Mutating a nanobody against an AraC/XylS-type helix-turn-helix domain

The target, an HTH araC/xylS-type domain-containing protein from Bacillota: MRIQDIADELYLNANYLSEIFRQHEGLTITDFILREKVGLTKNLLSYSPYSYSEIAAYLGFSSQSHLGKTFKKHTGMTLKQYRDQFGVREF

The starting binder, a nanobody of 123 residues: QVQLQESGGGLVQAGGSLRVSCAASGRGPLLYAMAWFRQAPGKEREFLAAMYGSGITVYGDSVRGRFTISRDYAKNSVDLQLDGLRPEDTAVYYCAALRPFQLRLGEENVAYWGQGTQVTVSS

In silico complex, binder last:
């Protein structure tokens, strides 16, 4: 589904829907969603005590395994490697 | 449930700078993209800036080049640096948490609002 189709269906100005993509040339909707899921995963690994399964559930991954595979593909690191390196001590 | 509290508003001379801050608390504030809006007297609430979990930022046309959004995940805060202020920037400034994965930047897609902080720019 293209941005213009979404705007027309919702009676919205296409400029509202495209502003993210206008300011970030070359970014697709699929790319945006994937980058956001990965970015939020990094934040939760670094600054929260959430378990890997909780993170997967919150971000709409089908499983902890799916999250881990996606995360490693995108970052080059496992969830554990990332948390060990960038996690702050939580109490 | 996320609670948002703005601070840093005040009176500043035209051409001056000000930093408004938004402290986030409650369950799961790290799950949200964070944004700033403002509402001047007699006007509709206006989108200013957003920062997504990926680090992607988006700015409204009226403030591009003058305002800078930043986020401190350790402090669970989001700030907006206001530079080159003009009298027309006088408004109540609101922190907002956007619904996850939201592509639209209108107020209808805000999950949580702060209480607002007043910024007044004198000529």
């Amino acid at each position: 589904m293209r941005i213009q189709d979404i705007a027309d269906e919702l009676y919205l100005n296409a400029n509202y829907l495209s502003e993210i993509f206008r300011q970030h040339e070359g970014l697709t909707i699929t790319d945006f969603i994937l980058r956001e899921k990965v970015g939020l995963t990094k934040n939760l690994l670094s600054y929260s005590p959430y378990s890997y399964s909780e993170i997967a559930a919150y971000l709409g991954f089908s499983s902890q395994s799916h999250l881990g595979k996606t995360f490693k593909k995108h970052t080059g690191m496992t969830l554990k490697q990332y948390r060990d390196q960038f996690g702050v001590r939580e109490f | 449930q996320v609670q948002l509290q703005e601070s840093g508003g005040g009176l500043v001379q035209a051409g001056g700078s000000l930093r408004v801050s938004c402290a986030a608390s409650g369950r799961g504030p790290l799950l949200y993209a964070m944004a700033w809006f403002r509402q001047a007297p007699g006007k509709e609430r206006e989108f200013l800036a957003a920062m997504y979990g990926s680090g992607i930022t988006v700015y409204g046309d009226s403030v591009r080049g003058r305002f800078t959004i930043s986020r401190d995940y350790a402090k669970n805060s989001v700030d907006l640096q206001l530079d080159g202020l003009r009298p027309e920037d006088t408004a109540v400034y609101y922190c907002a948490a956007l619904r996850p994965f939201q592509l639209r930047l209108g107020e209808e897609n805000v999950a949580y609002w702060g209480q607002g902080t007043q910024v007044t720019v004198s000529s």

The site was largely helical. The binder's CDR1 lay against target L44, Y47 and Y58. CDR2 covered target I20, H24 and F32 and hydrogen-bonded to Q23, H24 and E36, while CDR3 reached a stretch from target L12 to K37. Residues are numbered sequentially along each chain, without an antibody numbering scheme. Every structure and binding outcome here was computed, and none was measured. The starting nanobody served as the first working design.

Candidate 1. L31I with G53T was predicted to bind far worse than the working design. Binder L31 had rested against target L44 and Y58, whereas isoleucine met L40 instead. T53 kept glycine's backbone hydrogen bond to target E36, added further bonds to it and touched G39. However, binder L30 and Y73 both lost target Y47, so the local gains may have come at the expense of that end of the site.

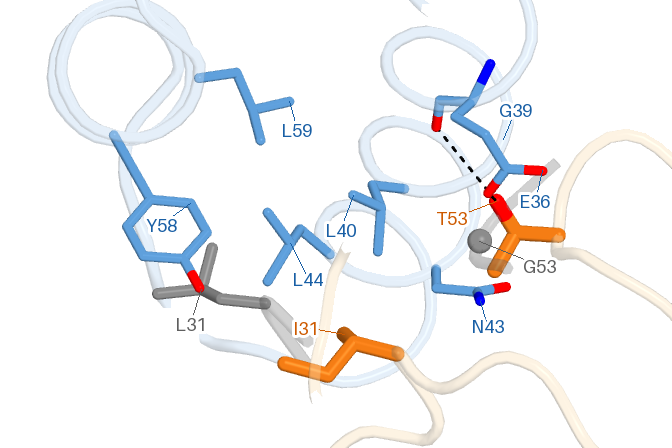
G53T and L31I near target E36, L40, L44 and Y58, with old side chains in gray, new ones in orange and target residues in blue. In every panel, a dashed line is a polar contact in that particular model; the text counts only contacts that most of the models share.

Candidate 2. According to the prediction, G53F with G106R made the binder worse at holding the target. F53 retained the backbone bond to target E36 and laid its ring against E36, G39 and L40. Position 106 made no lasting contact before or after. In CDR3, L103 lost target I29 and R104 lost L12, so the added bulk may have disturbed the fit elsewhere.

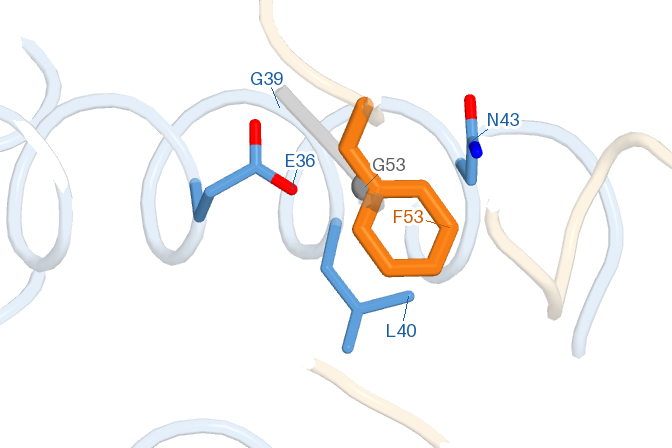
G53F beside target E36, G39, L40 and N43.

Candidate 3. The L30R and F101L variant was expected to be far less able to bind. Arginine at binder position 30 kept target Y47 but gave up L44, a greasy neighbour better suited to leucine. The F101 ring had lain against target E36 and K37, while the smaller leucine only grazed E36 and L40. Both mutations thinned the packing, and either could account for the loss.

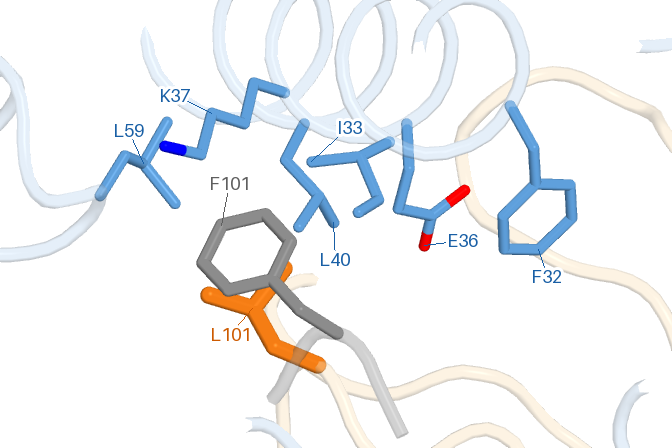
F101L among target F32, E36, K37 and L40.

Candidate 4. Under A33H and Q102M, modelled binding was far worse. Binder A33 had only brushed target E36, and Q102 had only brushed F32. The variant could not be placed reliably on the target. Histidine may have been too large for alanine's space, but such faint original contacts explain little.

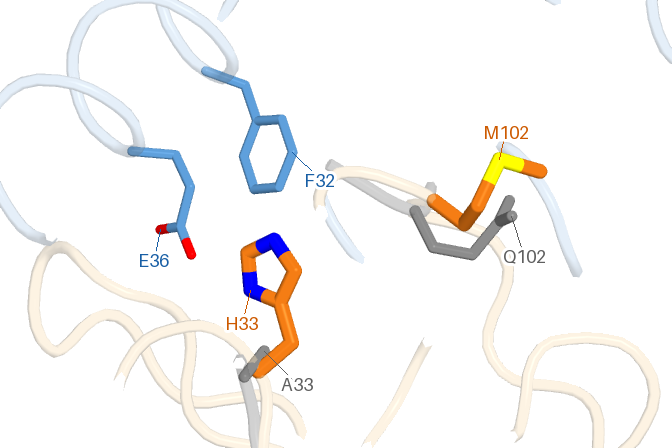
Q102M and A33H near target F32 and E36, with the variant laid onto the earlier pose.

Candidate 5. The binder was changed by Y52M and L103N, and what followed was a large predicted impairment. Binder Y52 had sat against target I20, F32 and E36, and L103 against the nonpolar I20, F21, I29 and F32. No dependable binding arrangement emerged. Removing an aromatic ring while making a leucine polar plausibly undermined this shared hydrophobic patch.

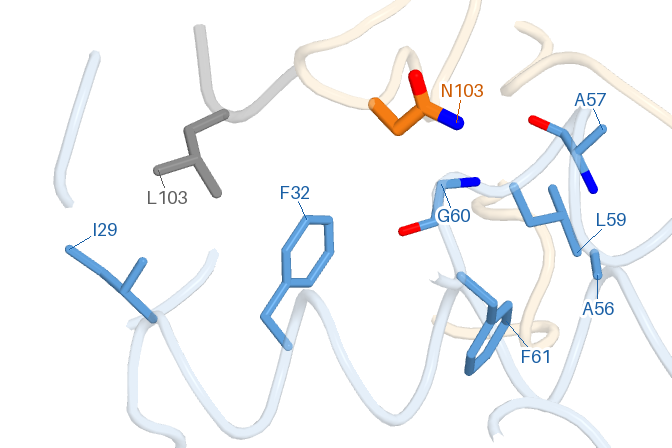
L103N near target I29, F32 and L59, with the variant laid onto the earlier pose.

Candidate 6. The L103M and L105D mutant looked like a step backward in the prediction. Methionine held none of the hydrophobic contacts of binder L103, and aspartate lost the light touch of L105 on target I20. The binder shifted, bringing its own F47 against target Y16 and taking R104 off L12. A more flexible side chain and a new charge may have loosened CDR3 from this oily surface.

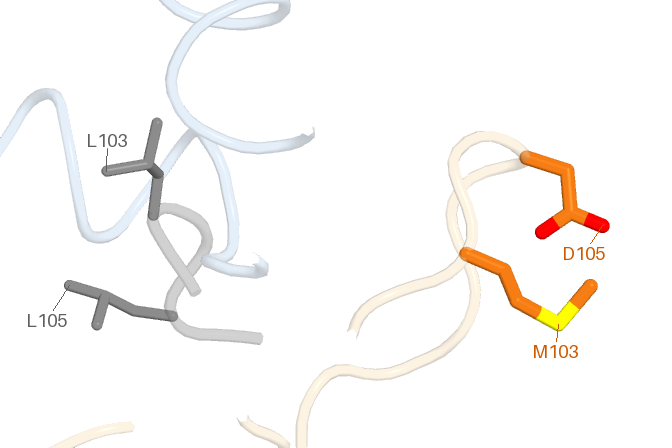
L103M and L105D, with the old binder laid onto the new pose and no target residue close enough to draw.

Candidate 7. G53F with I56L came out far worse than the working design in the computation. F53 again covered target E36, G39 and L40. Binder I56 had touched target H24, L27 and F32, and leucine kept all but L27. That modest change in contacts does not explain so large a drop.

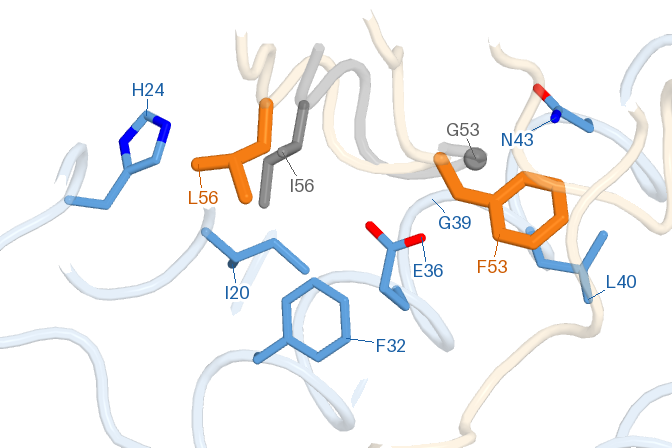
G53F and I56L near target H24, F32, E36, G39 and L40.

Candidate 8. By the prediction, Y52H with I56Y left the binder much worse at holding the target. The model settled on no trustworthy placement. Histidine offered a smaller, more polar ring to target I20 and F32, while tyrosine needed more room than isoleucine beside H24 and L27. Either mismatch could have spoiled the seating of CDR2.

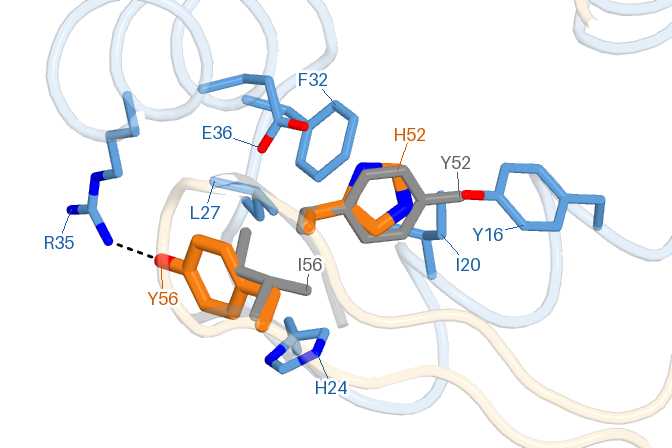
I56Y and Y52H near target I20, H24, L27, F32 and E36.

Candidate 9. The Y52I and G53S variant was predicted to be far less able to bind. Its position on the target was uncertain, so no new contacts could be read. Isoleucine is hydrophobic but lacks the flat, long ring with which binder Y52 spanned target I20, F32 and E36. Serine also added a side chain where the glycine backbone had closely approached E36.

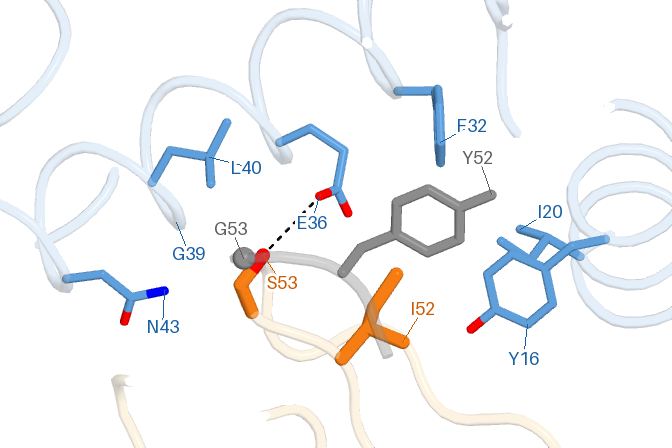
G53S and Y52I near target I20, F32, E36 and G39.

Candidate 10. With G53E and S54T, computed binding was far worse. Binder G53 and S54 had both hydrogen-bonded to target E36, and S54 had also leaned on R35. No convincing complex was found for the variant. Glutamate would put a negative charge beside E36, and threonine's extra methyl group might crowd the same turn.

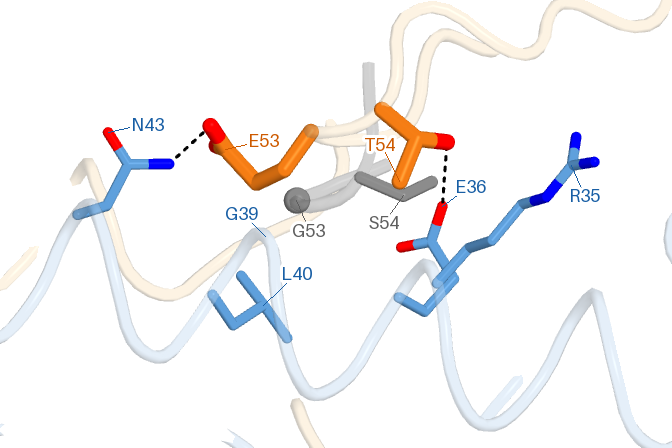
G53E and S54T beside target R35, E36, G39 and L40.

Candidate 11. Y52W and I56P together brought a severe impairment of predicted binding. Again the binder had no reliable placement. Tryptophan preserved aromatic character but may have been too broad for tyrosine's place against target I20 and F32. Proline shortened the side chain facing target H24, L27 and F32, and would also constrain the CDR2 backbone.

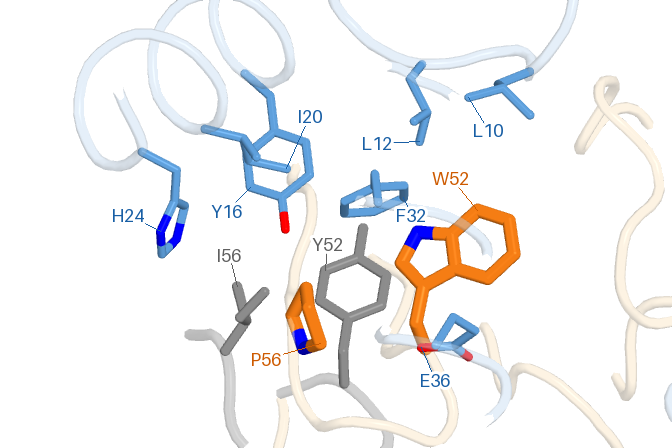
Y52W and I56P near target Y16, I20, H24, F32 and E36.

Candidate 12. In the model, the I56N and R104F mutant looked like a long step backward. Binder I56 had covered target H24, L27 and F32, and R104 had touched L12. The new contacts could not be established. Polar asparagine seems a poor partner for L27 and F32, although the exchange of a charge for a ring in CDR3 may also have mattered.

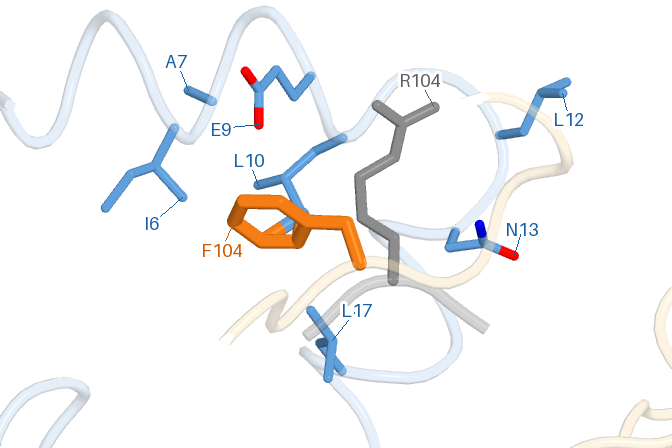
R104F near target L10, L12, N13 and L17.

Candidate 13. G53N with L103W was computed to bind worse than the working design. N53 hydrogen-bonded to target E36 and N43 and touched G39 and L40. W103 kept target F32 but traded I20, F21 and I29 for L12, Y16, I33 and E36, with a backbone bond to Y16. Binder F101 lost E36. The new contacts apparently did not compensate for the displaced packing.

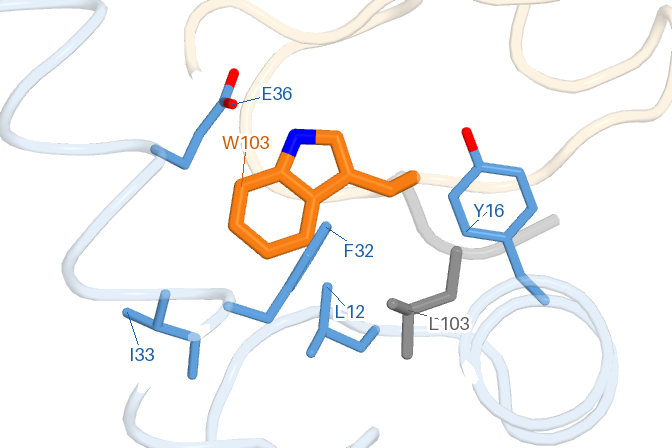
L103W among target L12, Y16, F32, I33 and E36, with the old binder laid onto the new pose.

Candidate 14. The prediction had L30I with G53F making the binder worse at holding the target. I30 kept target Y47 and gained a backbone bond to N43, but lost L44. F53 took up its earlier place on target E36, G39 and L40, while binder F101 came away from E36 and K37. As in candidate 2, a ring at 53 accompanied a rearranged CDR3, which may have been the cost.

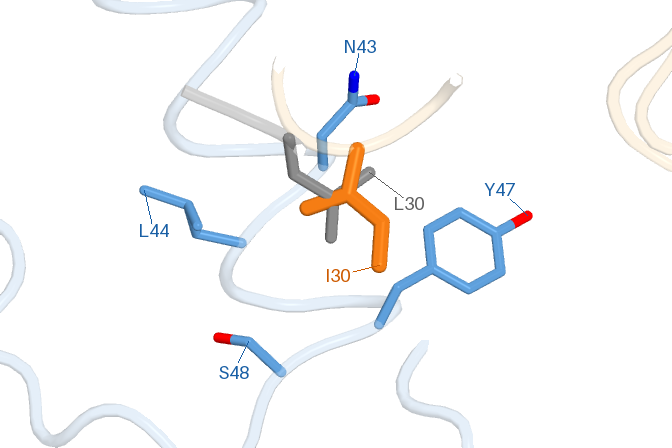
L30I beside target N43, L44, Y47 and S48.

Candidate 15. The Y52E and G53S variant was expected to bind much less well. E52 hydrogen-bonded to target Y16, but abandoned I20 and F32 and brought its negative charge close to E36. S53 touched target L40 and lacked the backbone bond to E36. The binder shifted, and its L31, Y73 and F101 each lost a partner. Charge repulsion and lost aromatic packing were both likely contributors.

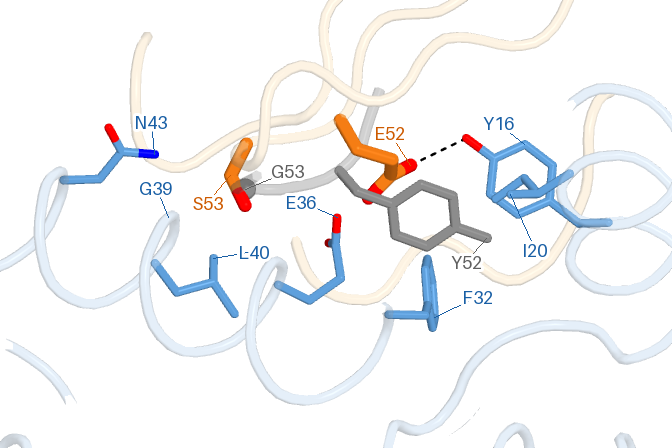
Y52E and G53S near target Y16, I20, F32, E36 and L40.

Candidate 16. Under I56L and E107P, predicted binding was better, and this became the working design. L56 kept target H24 and met I20 in place of L27 and F32. Position 107 made no lasting contact as either residue, though proline might have stiffened CDR3. The contacts do not show which mutation helped. I56L had also appeared in candidate 7, so its effect evidently could not be judged apart from its partner.

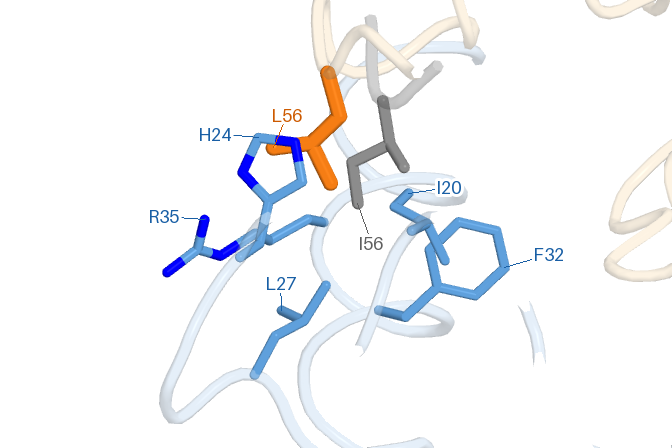
I56L among target I20, H24, L27 and F32.

Candidate 17. The working design was changed by L30I and G53L, and a large impairment was predicted. Binder L30 had rested on target L44 and Y47, and G53 had bonded to E36 through its backbone. The variant found no credible placement. Leucine at 53 may have crowded the target helix, in keeping with the poor showing of every other candidate that replaced this glycine.

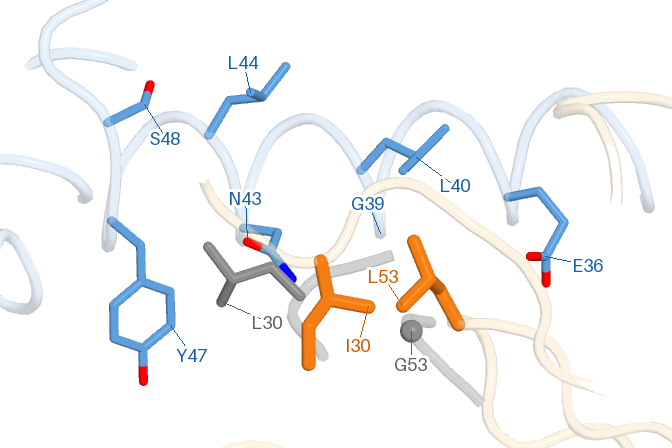
L30I and G53L near target E36, G39, L40, L44 and Y47.

Candidate 18. The L30I and A33P mutant looked like an improvement in the prediction, and it became the working design. I30 retained target L44 and Y47 and added N43, while binder A74 also came against Y47. P33 lightly touched target E36, where alanine had made no steady contact in the previous design. Fuller packing and a stiffer CDR1 could both have helped. Unlike the earlier candidates with L30I, this one kept G53.

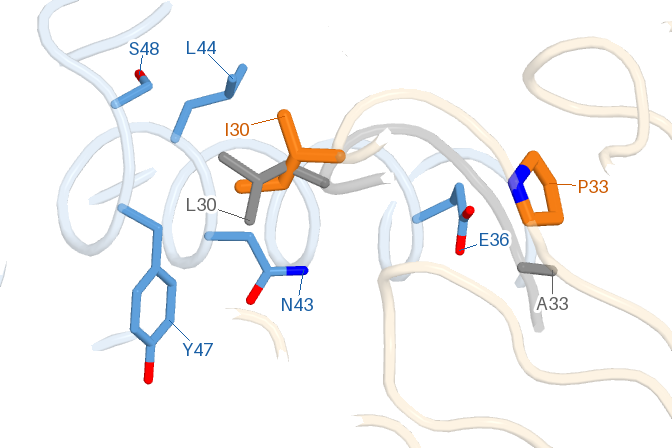
L30I and A33P near target E36, N43, L44 and Y47.

The best design overall was candidate 18, which carried L30I, A33P, I56L and E107P. It was predicted to bind far better than the starting nanobody, with a confidently modelled interface.

Its sequence: QVQLQESGGGLVQAGGSLRVSCAASGRGPILYPMAWFRQAPGKEREFLAAMYGSGLTVYGDSVRGRFTISRDYAKNSVDLQLDGLRPEDTAVYYCAALRPFQLRLGPENVAYWGQGTQVTVSS

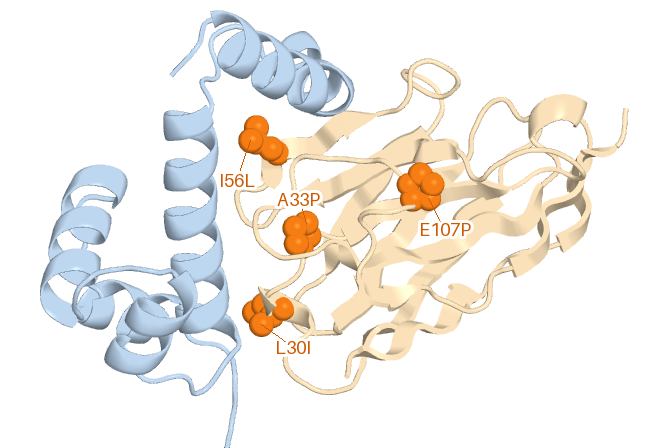
The whole final complex, with the target in pale blue, the binder in pale orange and the side chains that differ from the start as orange spheres.

The predictions favored a binder that held the target's E36 helix closely with CDR2. In the final model, binder Y52 lay against target I20, F32 and E36, G53 made backbone bonds to E36 and N43, and S54 bonded to E36. The backbones of binder T57 and Y59 secured target H24 and Q23. Every candidate that replaced Y52 or G53 fared worse, even when it added contacts. Mutations always came in pairs, so these preferences remain inferences.

Around that centre, the predictions favored medium-sized hydrophobic side chains: binder I30 on target N43, L44 and Y47, L31 on L44 and Y58, L56 on H24 and F32, and L103 on F32. Aromatic rings suited binder position 101, against target E36, K37 and L59, and position 73, against N43 and Y47. Prolines at binder positions 33 and 107 accompanied the gains while making little or no contact. The predictions argued against any side chain at 53, negative charge near target E36, and polar or much larger residues at 56 and 103.